The starting design is an 80-residue minibinder that lays one strand alongside a strand of its target, a DUF5615 domain-containing protein from Cyanophyceae. All structures and binding effects here are computed, not measured.

Target: MSSLRLLADVHISPLTVAALRSQGYDIVRTTDLLPATAADAEILELARVEGKVVLTQDLDFSMLVALSN

Starting design: MSLSRSPSAPAIAVLEGKDGEPDAIVINLDPKLSAKEFKEAAKEFIKEFEEAFPGQKKLAKELKKLLKVLIKVKAEAENQ

In silico complex, binder last:
């Protein structure tokens, strides 16, 4: 079983989440922890605290990487 | 910076903590990227990650395994 903790944002397909769980991943949806309207910064803070890996479809990685450095 | 620029925004990024070590990894399963493009981004990310964080061999190994699964998931969605 993988030691990674995964956090899936609202746009990640339920089929994708199910496929990852079938491979033994510990995966949680952001909507279990935050409102569906949560800002990108709130999701990233959750990743630092609760999950190690965030899966997303809508985050602007260039801006987020620049802000985190 | 873990991943250099592609024609679109980087697909995979490291969120570094104050000590410069990885706090979190962000993976964009961007529907505008093909599974092939995502696979190429994943390979480049792992190469850069291993160079930037040589003490994080276990994390790199776990990320390689996850990315292989995500590539398959993305490829299957494209064939639907």
């Amino acid at each position: 079983m993988s030691s990674l903790r995964l956090l899936a944002d609202v746009h990640i397909s339920p089929l994708t989440v199910a496929a990852l769980r079938s491979q033994g991943y510990d995966i949680v949806r952001t909507t279990d922890l935050l409102p569906a309207t949560a800002a990108d910064a709130e999701i990233l803070e959750l990743a630092r605290v609760e999950g190690k890996v965030v899966l997303t479809q809508d985050l602007d990685f260039s801006m987020l990487v620049a802000l985190s450095n | 910076m873990s991943l250099s620029r592609s024609p679109s925004a980087p697909a995979i990024a490291v969120l570094e903590g104050k000590d410069g070590e990885p706090d979190a990894i962000v993976i964009n399963l961007d529907p505008k990227l093909s599974a092939k493009e995502f696979k190429e981004a994943a390979k480049e990310f792992i190469k850069e990650f291993e160079e930037a964080f040589p003490g994080q061999k276990k994390l790199a190994k776990e990320l390689k395994k996850l990315l292989k699964v995500l590539i398959k998931v993305k490829a299957e969605a494209e064939n639907q």

Binder Ile25, Ile27 and Leu29, in and just past the second strand, form backbone hydrogen bonds with target Lys52, Val54 and Thr56. The binder's second helix covers target Leu4, Leu6, Leu20 and Tyr25, while its first strand meets target Leu44 and Arg48. Each round edits the template, the best binder so far.

## Round 1

Gain, loss or no change from Pro10Met+Leu66Tyr?

A predicted loss. On the second helix, Tyr66 gives up leucine's contact with target Leu4 and its backbone hydrogen bond to target Tyr25, suggesting that the ring fits less well. Loop position 10 only grazes the target either way.

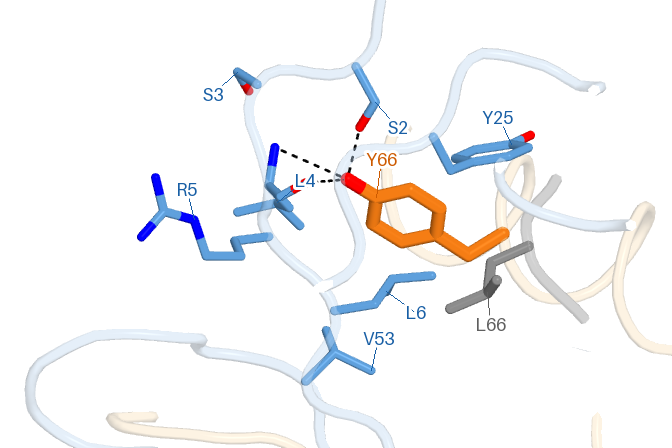
Leu66Tyr near target Leu4, Leu6 and Tyr25, with the old side chain gray, the new one orange and target residues blue. Throughout, dashed lines are the polar contacts of just the one model drawn; a bond that most other predictions lack is treated as absent in the text.

## Round 2

Is predicted binding worse or better with Glu16Pro+Ala24Asn?

Neither, so the template stays. In the second strand, Asn24 trades alanine's contact with target Ala47 for packing and a hydrogen bond at target Leu44. In the first, Pro16 loses a backbone hydrogen bond to target Arg48, whose salt bridge with binder Asp23 also goes. These effects may cancel.

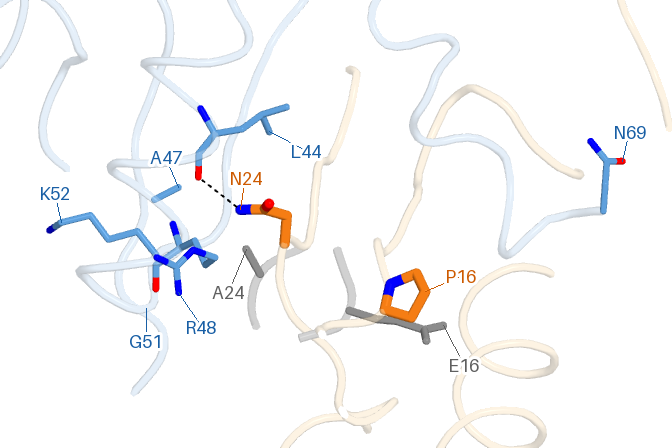
Glu16Pro+Ala24Asn beside target Leu44, Ala47 and Arg48.

## Round 3

Relative to the template, would Leu15Ile+Ile27Leu+Leu66Met be expected to raise or lower binding?

Lower it, most likely. Ile15 loses the first strand's packing against target Leu44 and Arg48, and Met66 lets go of target Leu6 and Val53. Leu27 keeps the old contacts. Thinner hydrophobic packing may explain the decline, though no edit is isolated.

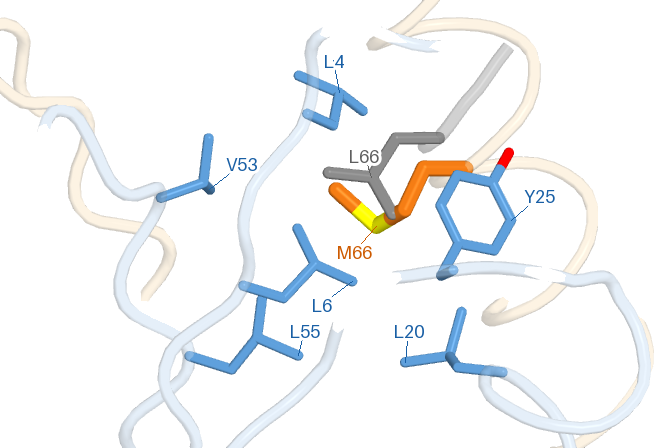
Leu66Met among target Leu4, Leu6, Tyr25 and Val53.

## Round 4

Compared with the template, does Ser6Tyr+Leu15Arg+Glu62Lys improve binding?

Yes, predicted binding improves, and this becomes the template. Arg15 shifts to target Ser68 and Asn69, loop residue Tyr6 brushes target Met63, and helix residue Lys62 still rests on target Leu4. Yet Arg15 lies near the like charge of target Arg48, which loses its salt bridge to binder Asp23, so the contacts do not fully explain the gain.

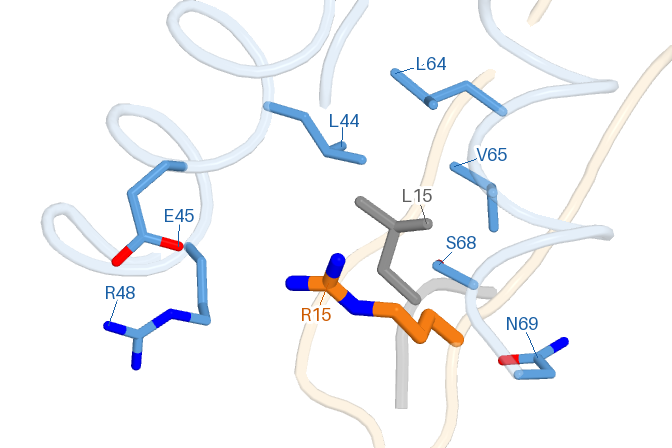
Leu15Arg with target Leu44, Arg48, Ser68 and Asn69.

## Round 5

Judge Tyr6Phe+Pro31Gly+Leu63Ile: does predicted binding drop?

Yes, it drops. In the loops, Phe6 leaves target Met63 and Gly31 leaves target Gln57. On the second helix, Ile63 only skims target Leu4, where leucine sits snugly. Lost packing and a floppier glycine loop could both contribute.

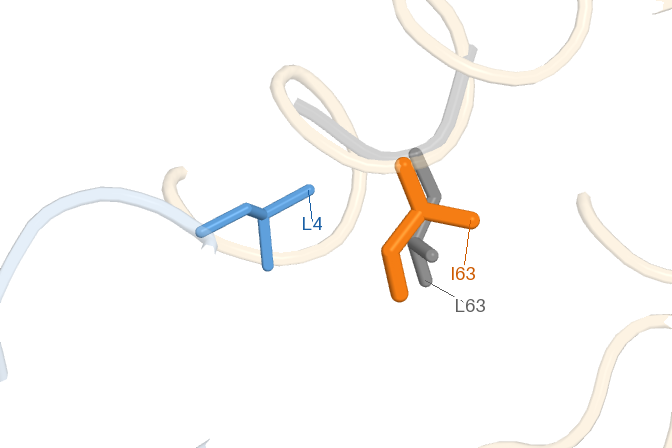
Leu63Ile next to target Leu4.

## Round 6

Gain, loss or no change from Ile27Leu+Leu29Ile+Pro31Thr?

A large predicted loss. Leu27 and Thr31 retain their predecessors' contacts, but Ile29 loses target Ile12 and a backbone hydrogen bond to target Gln57. Branching next to the backbone may suit position 29 poorly, although the other edits could share the cost.

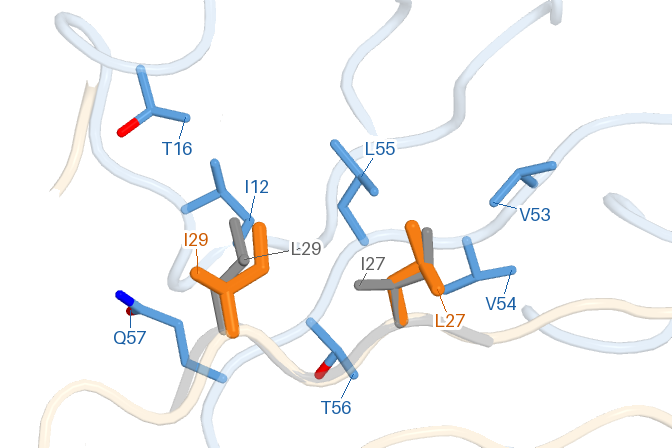
Ile27Leu+Leu29Ile near target Ile12, Leu55 and Gln57.

## Round 7

Is binding worse or better with Ser8Ala+Ile27Asp?

Far worse, by prediction, and the binder can no longer be placed reliably. Ser8 is a marginal loop contact, whereas Ile27 lies against target Val53 and Leu55 in the middle of the strand pairing. Putting a charge on that hydrophobic surface is the likelier cause.

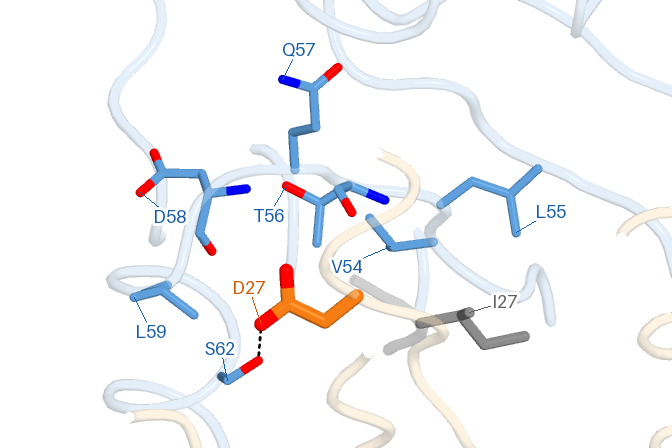
Ile27Asp with target Val54, Leu55 and Thr56.

## Round 8

Would Lys62Ser+Leu66Ile+Leu70Ile be expected to raise or lower binding?

Lower it, most likely. All three edits lie on the second helix. Ser62 hardly reaches target Leu4, Ile66 loses that residue and the hydrogen bond to target Tyr25, and Ile70 loses target Leu20. Reach and shape seem to matter, since isoleucine is about as hydrophobic as leucine.

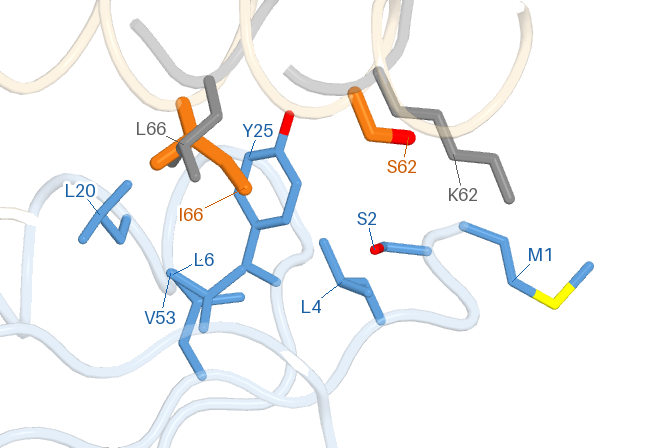
Lys62Ser+Leu66Ile beside target Leu4, Leu6 and Tyr25.

## Round 9

Does the Arg15Gln+Asp30Glu+Leu63Gln version improve on the template?

No, predicted binding declines sharply. Gln15 keeps only faint contact with target Ser68 and Asn69, as does Gln63 with target Leu4. Loop position 30 remains marginal. Glutamine may be too short at 15 and too polar at 63.

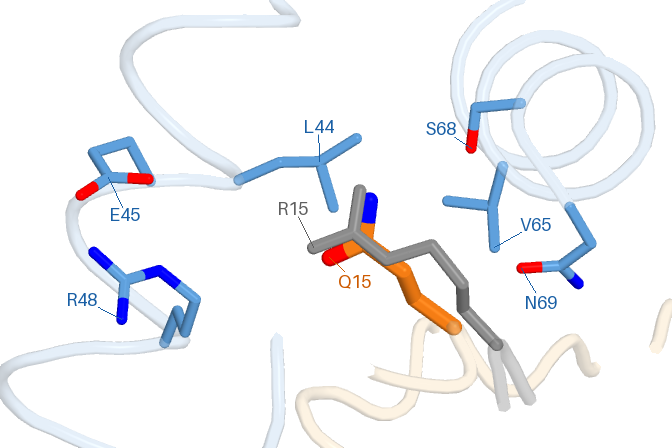
Arg15Gln near target Arg48, Ser68 and Asn69.

## Round 10

Judge Ile27Val+Lys65Arg: does predicted binding drop?

No, it holds steady, and the template stays. Val27 loses target Val53 but keeps target Leu55 and the backbone pairing, so a smaller hydrophobic residue that favors strands appears tolerable. Helix position 65 just brushes target Tyr25 with either side chain.

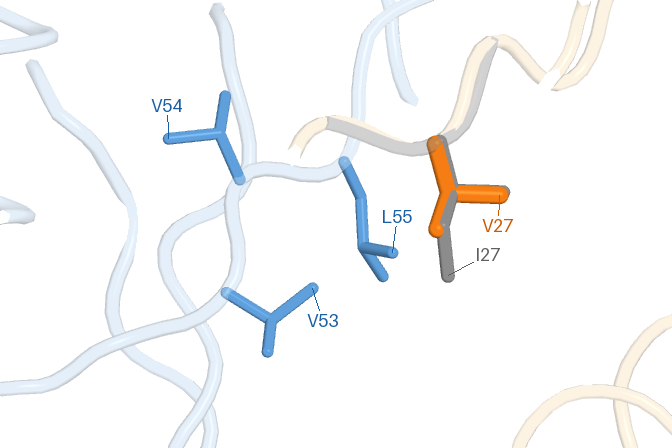
Ile27Val alongside target Val53, Val54 and Leu55.

## Round 11

Gain, loss or no change from Asn28Gly+Leu63Phe+Leu70Phe?

A large predicted loss. Gly28 gives up asparagine's packing against target Thr56 and Gln57, and may loosen the second strand. Phe63 still meets target Leu4, and Phe70 adds target Thr16 and Leu55, but their bulk could also be costly.

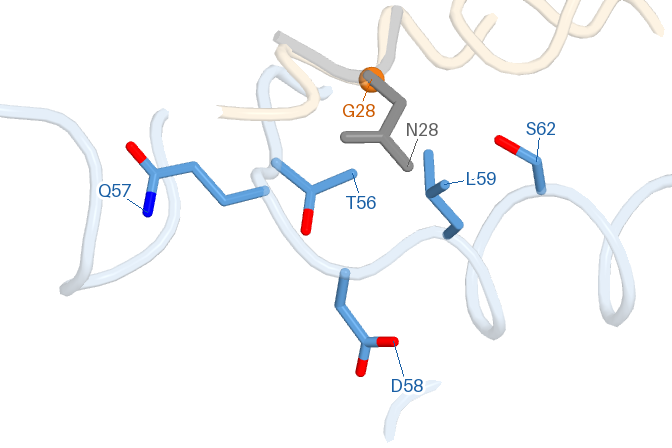
Asn28Gly beside target Thr56 and Gln57.

## Round 12

Is predicted binding worse or better with Glu16Arg+Ala24Leu?

Better, and both edits enter the template. Where alanine scarcely reaches target Leu44, Leu24 settles against it and target Arg48. Arg16 loses a backbone hydrogen bond to target Asn69 and has no lasting contact. The added hydrophobic packing is a plausible cause, though the edits are not tested apart.

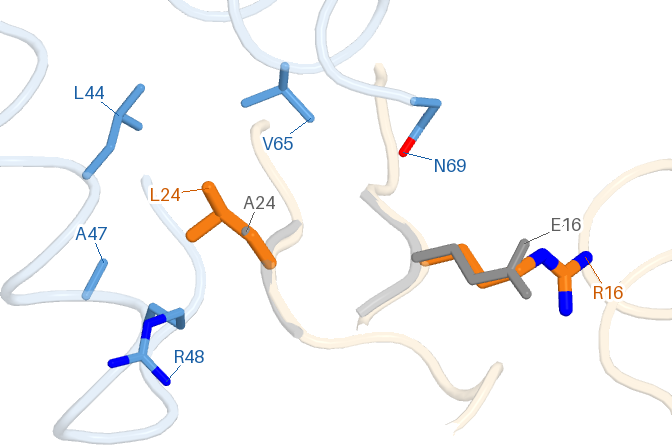
Glu16Arg+Ala24Leu with target Leu44, Arg48 and Asn69.

## Round 13

Would Arg5Lys+Gln56Ser be expected to raise or lower binding?

Neither; it would likely leave binding unchanged, and the template stays. Both loop positions lack stable contact with the target before and after, which probably explains the indifference.

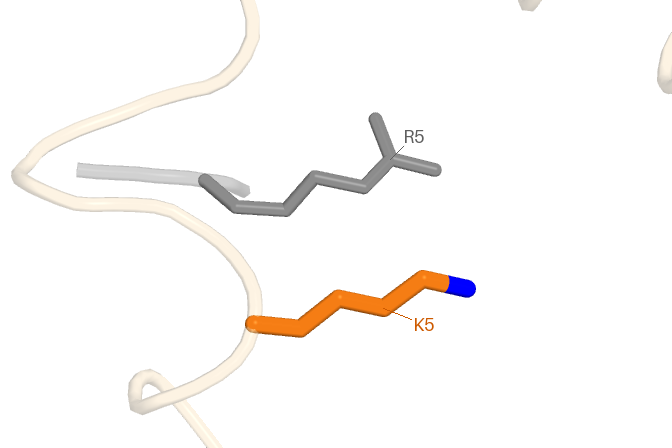
Arg5Lys, with the old binder laid onto the new pose and no target residue close enough to draw.

## Round 14

Compared with the template, does Leu3Pro+Ala9Leu+Lys36Arg improve binding?

No, predicted binding is on a par, and the edits are dropped. Loop residue Leu9 gains packing against target Leu59 and Met63, while binder Val69 loses target Leu20, perhaps offsetting it. Binder positions 3 and 36 stay off the interface.

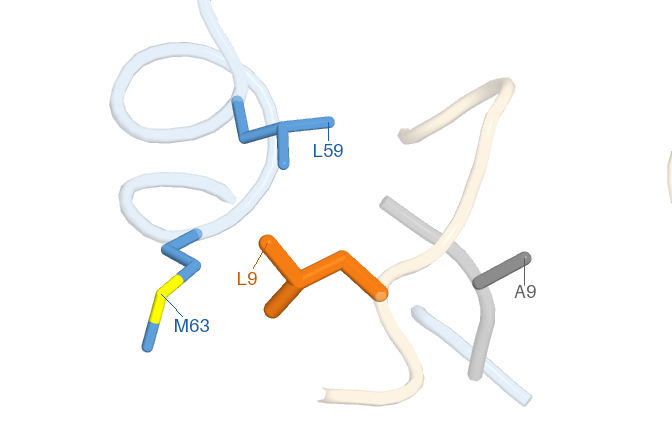
Ala9Leu near target Leu59 and Met63, with the old binder laid onto the new pose.

## Round 15

Judge Val26His+Leu59Met: does predicted binding drop?

Yes, it drops. His26 keeps target Val54 and Phe61 and adds a hydrogen bond to target Thr56. However, binder Asn28 loses that threonine, and binder Leu29 its hydrogen bond to target Gln57, so the polar ring may disturb the strand. On the second helix, Met59 loses a light touch on target Leu4.

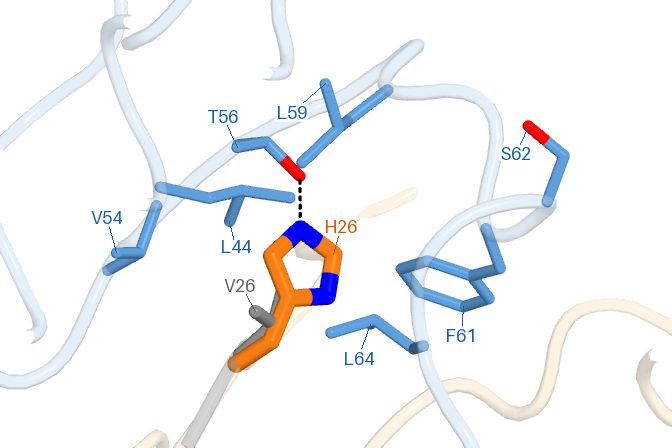
Val26His among target Val54, Thr56 and Phe61.

## Round 16

Gain, loss or no change from Asp23Asn+Leu70Phe?

A predicted loss. Strand residue Asn23 still rests on target Arg48. Phe70 adds target Leu55, but binder Leu66 loses its hydrogen bond to target Tyr25, and binder Val69 and Val73 lose target Leu20 and Thr16. The larger ring may wedge the helix away.

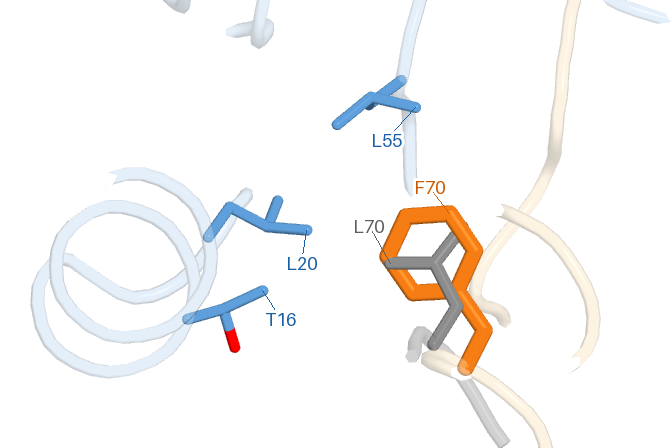
Leu70Phe with target Thr16, Leu20 and Leu55.

## What does this target want from a binder?

The best predicted design carries Ser6Tyr+Leu15Arg+Glu16Arg+Ala24Leu+Glu62Lys, from rounds 4 and 12.

Final design: MSLSRYPSAPAIAVRRGKDGEPDLIVINLDPKLSAKEFKEAAKEFIKEFEEAFPGQKKLAKKLKKLLKVLIKVKAEAENQ

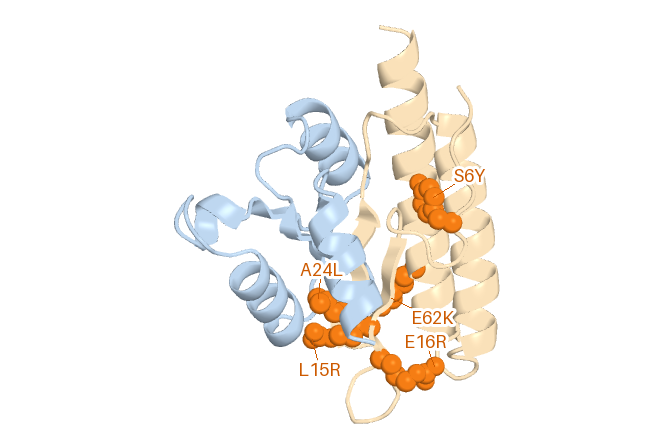
The whole final complex, with the target pale blue, the binder pale orange and side chains that differ from the start as orange spheres.

The predictions favor a binder strand paired with target Val54 and Thr56 and lined with well-fitted side chains: Leu24, Val26, isoleucine or valine at 27, and Asn28, followed by Leu29 and Pro31. On the binder's second helix, they favor leucines at 63, 66 and 70 against target Leu4, Leu6, Tyr25 and Leu20, with Val69 and Val73 extending the contact. Binder Arg15 and Lys62 offer long side chains at the edges, though their individual worth is untested.

The predictions argue against a charge at binder position 27, glycine at 28 or 31, rings at 26, 66 or 70, glutamine at 15 or 63, and isoleucine in place of interface leucines. Each warning comes from combined edits, but together they suggest that preserving the fit of strand and helix matters more than adding contacts.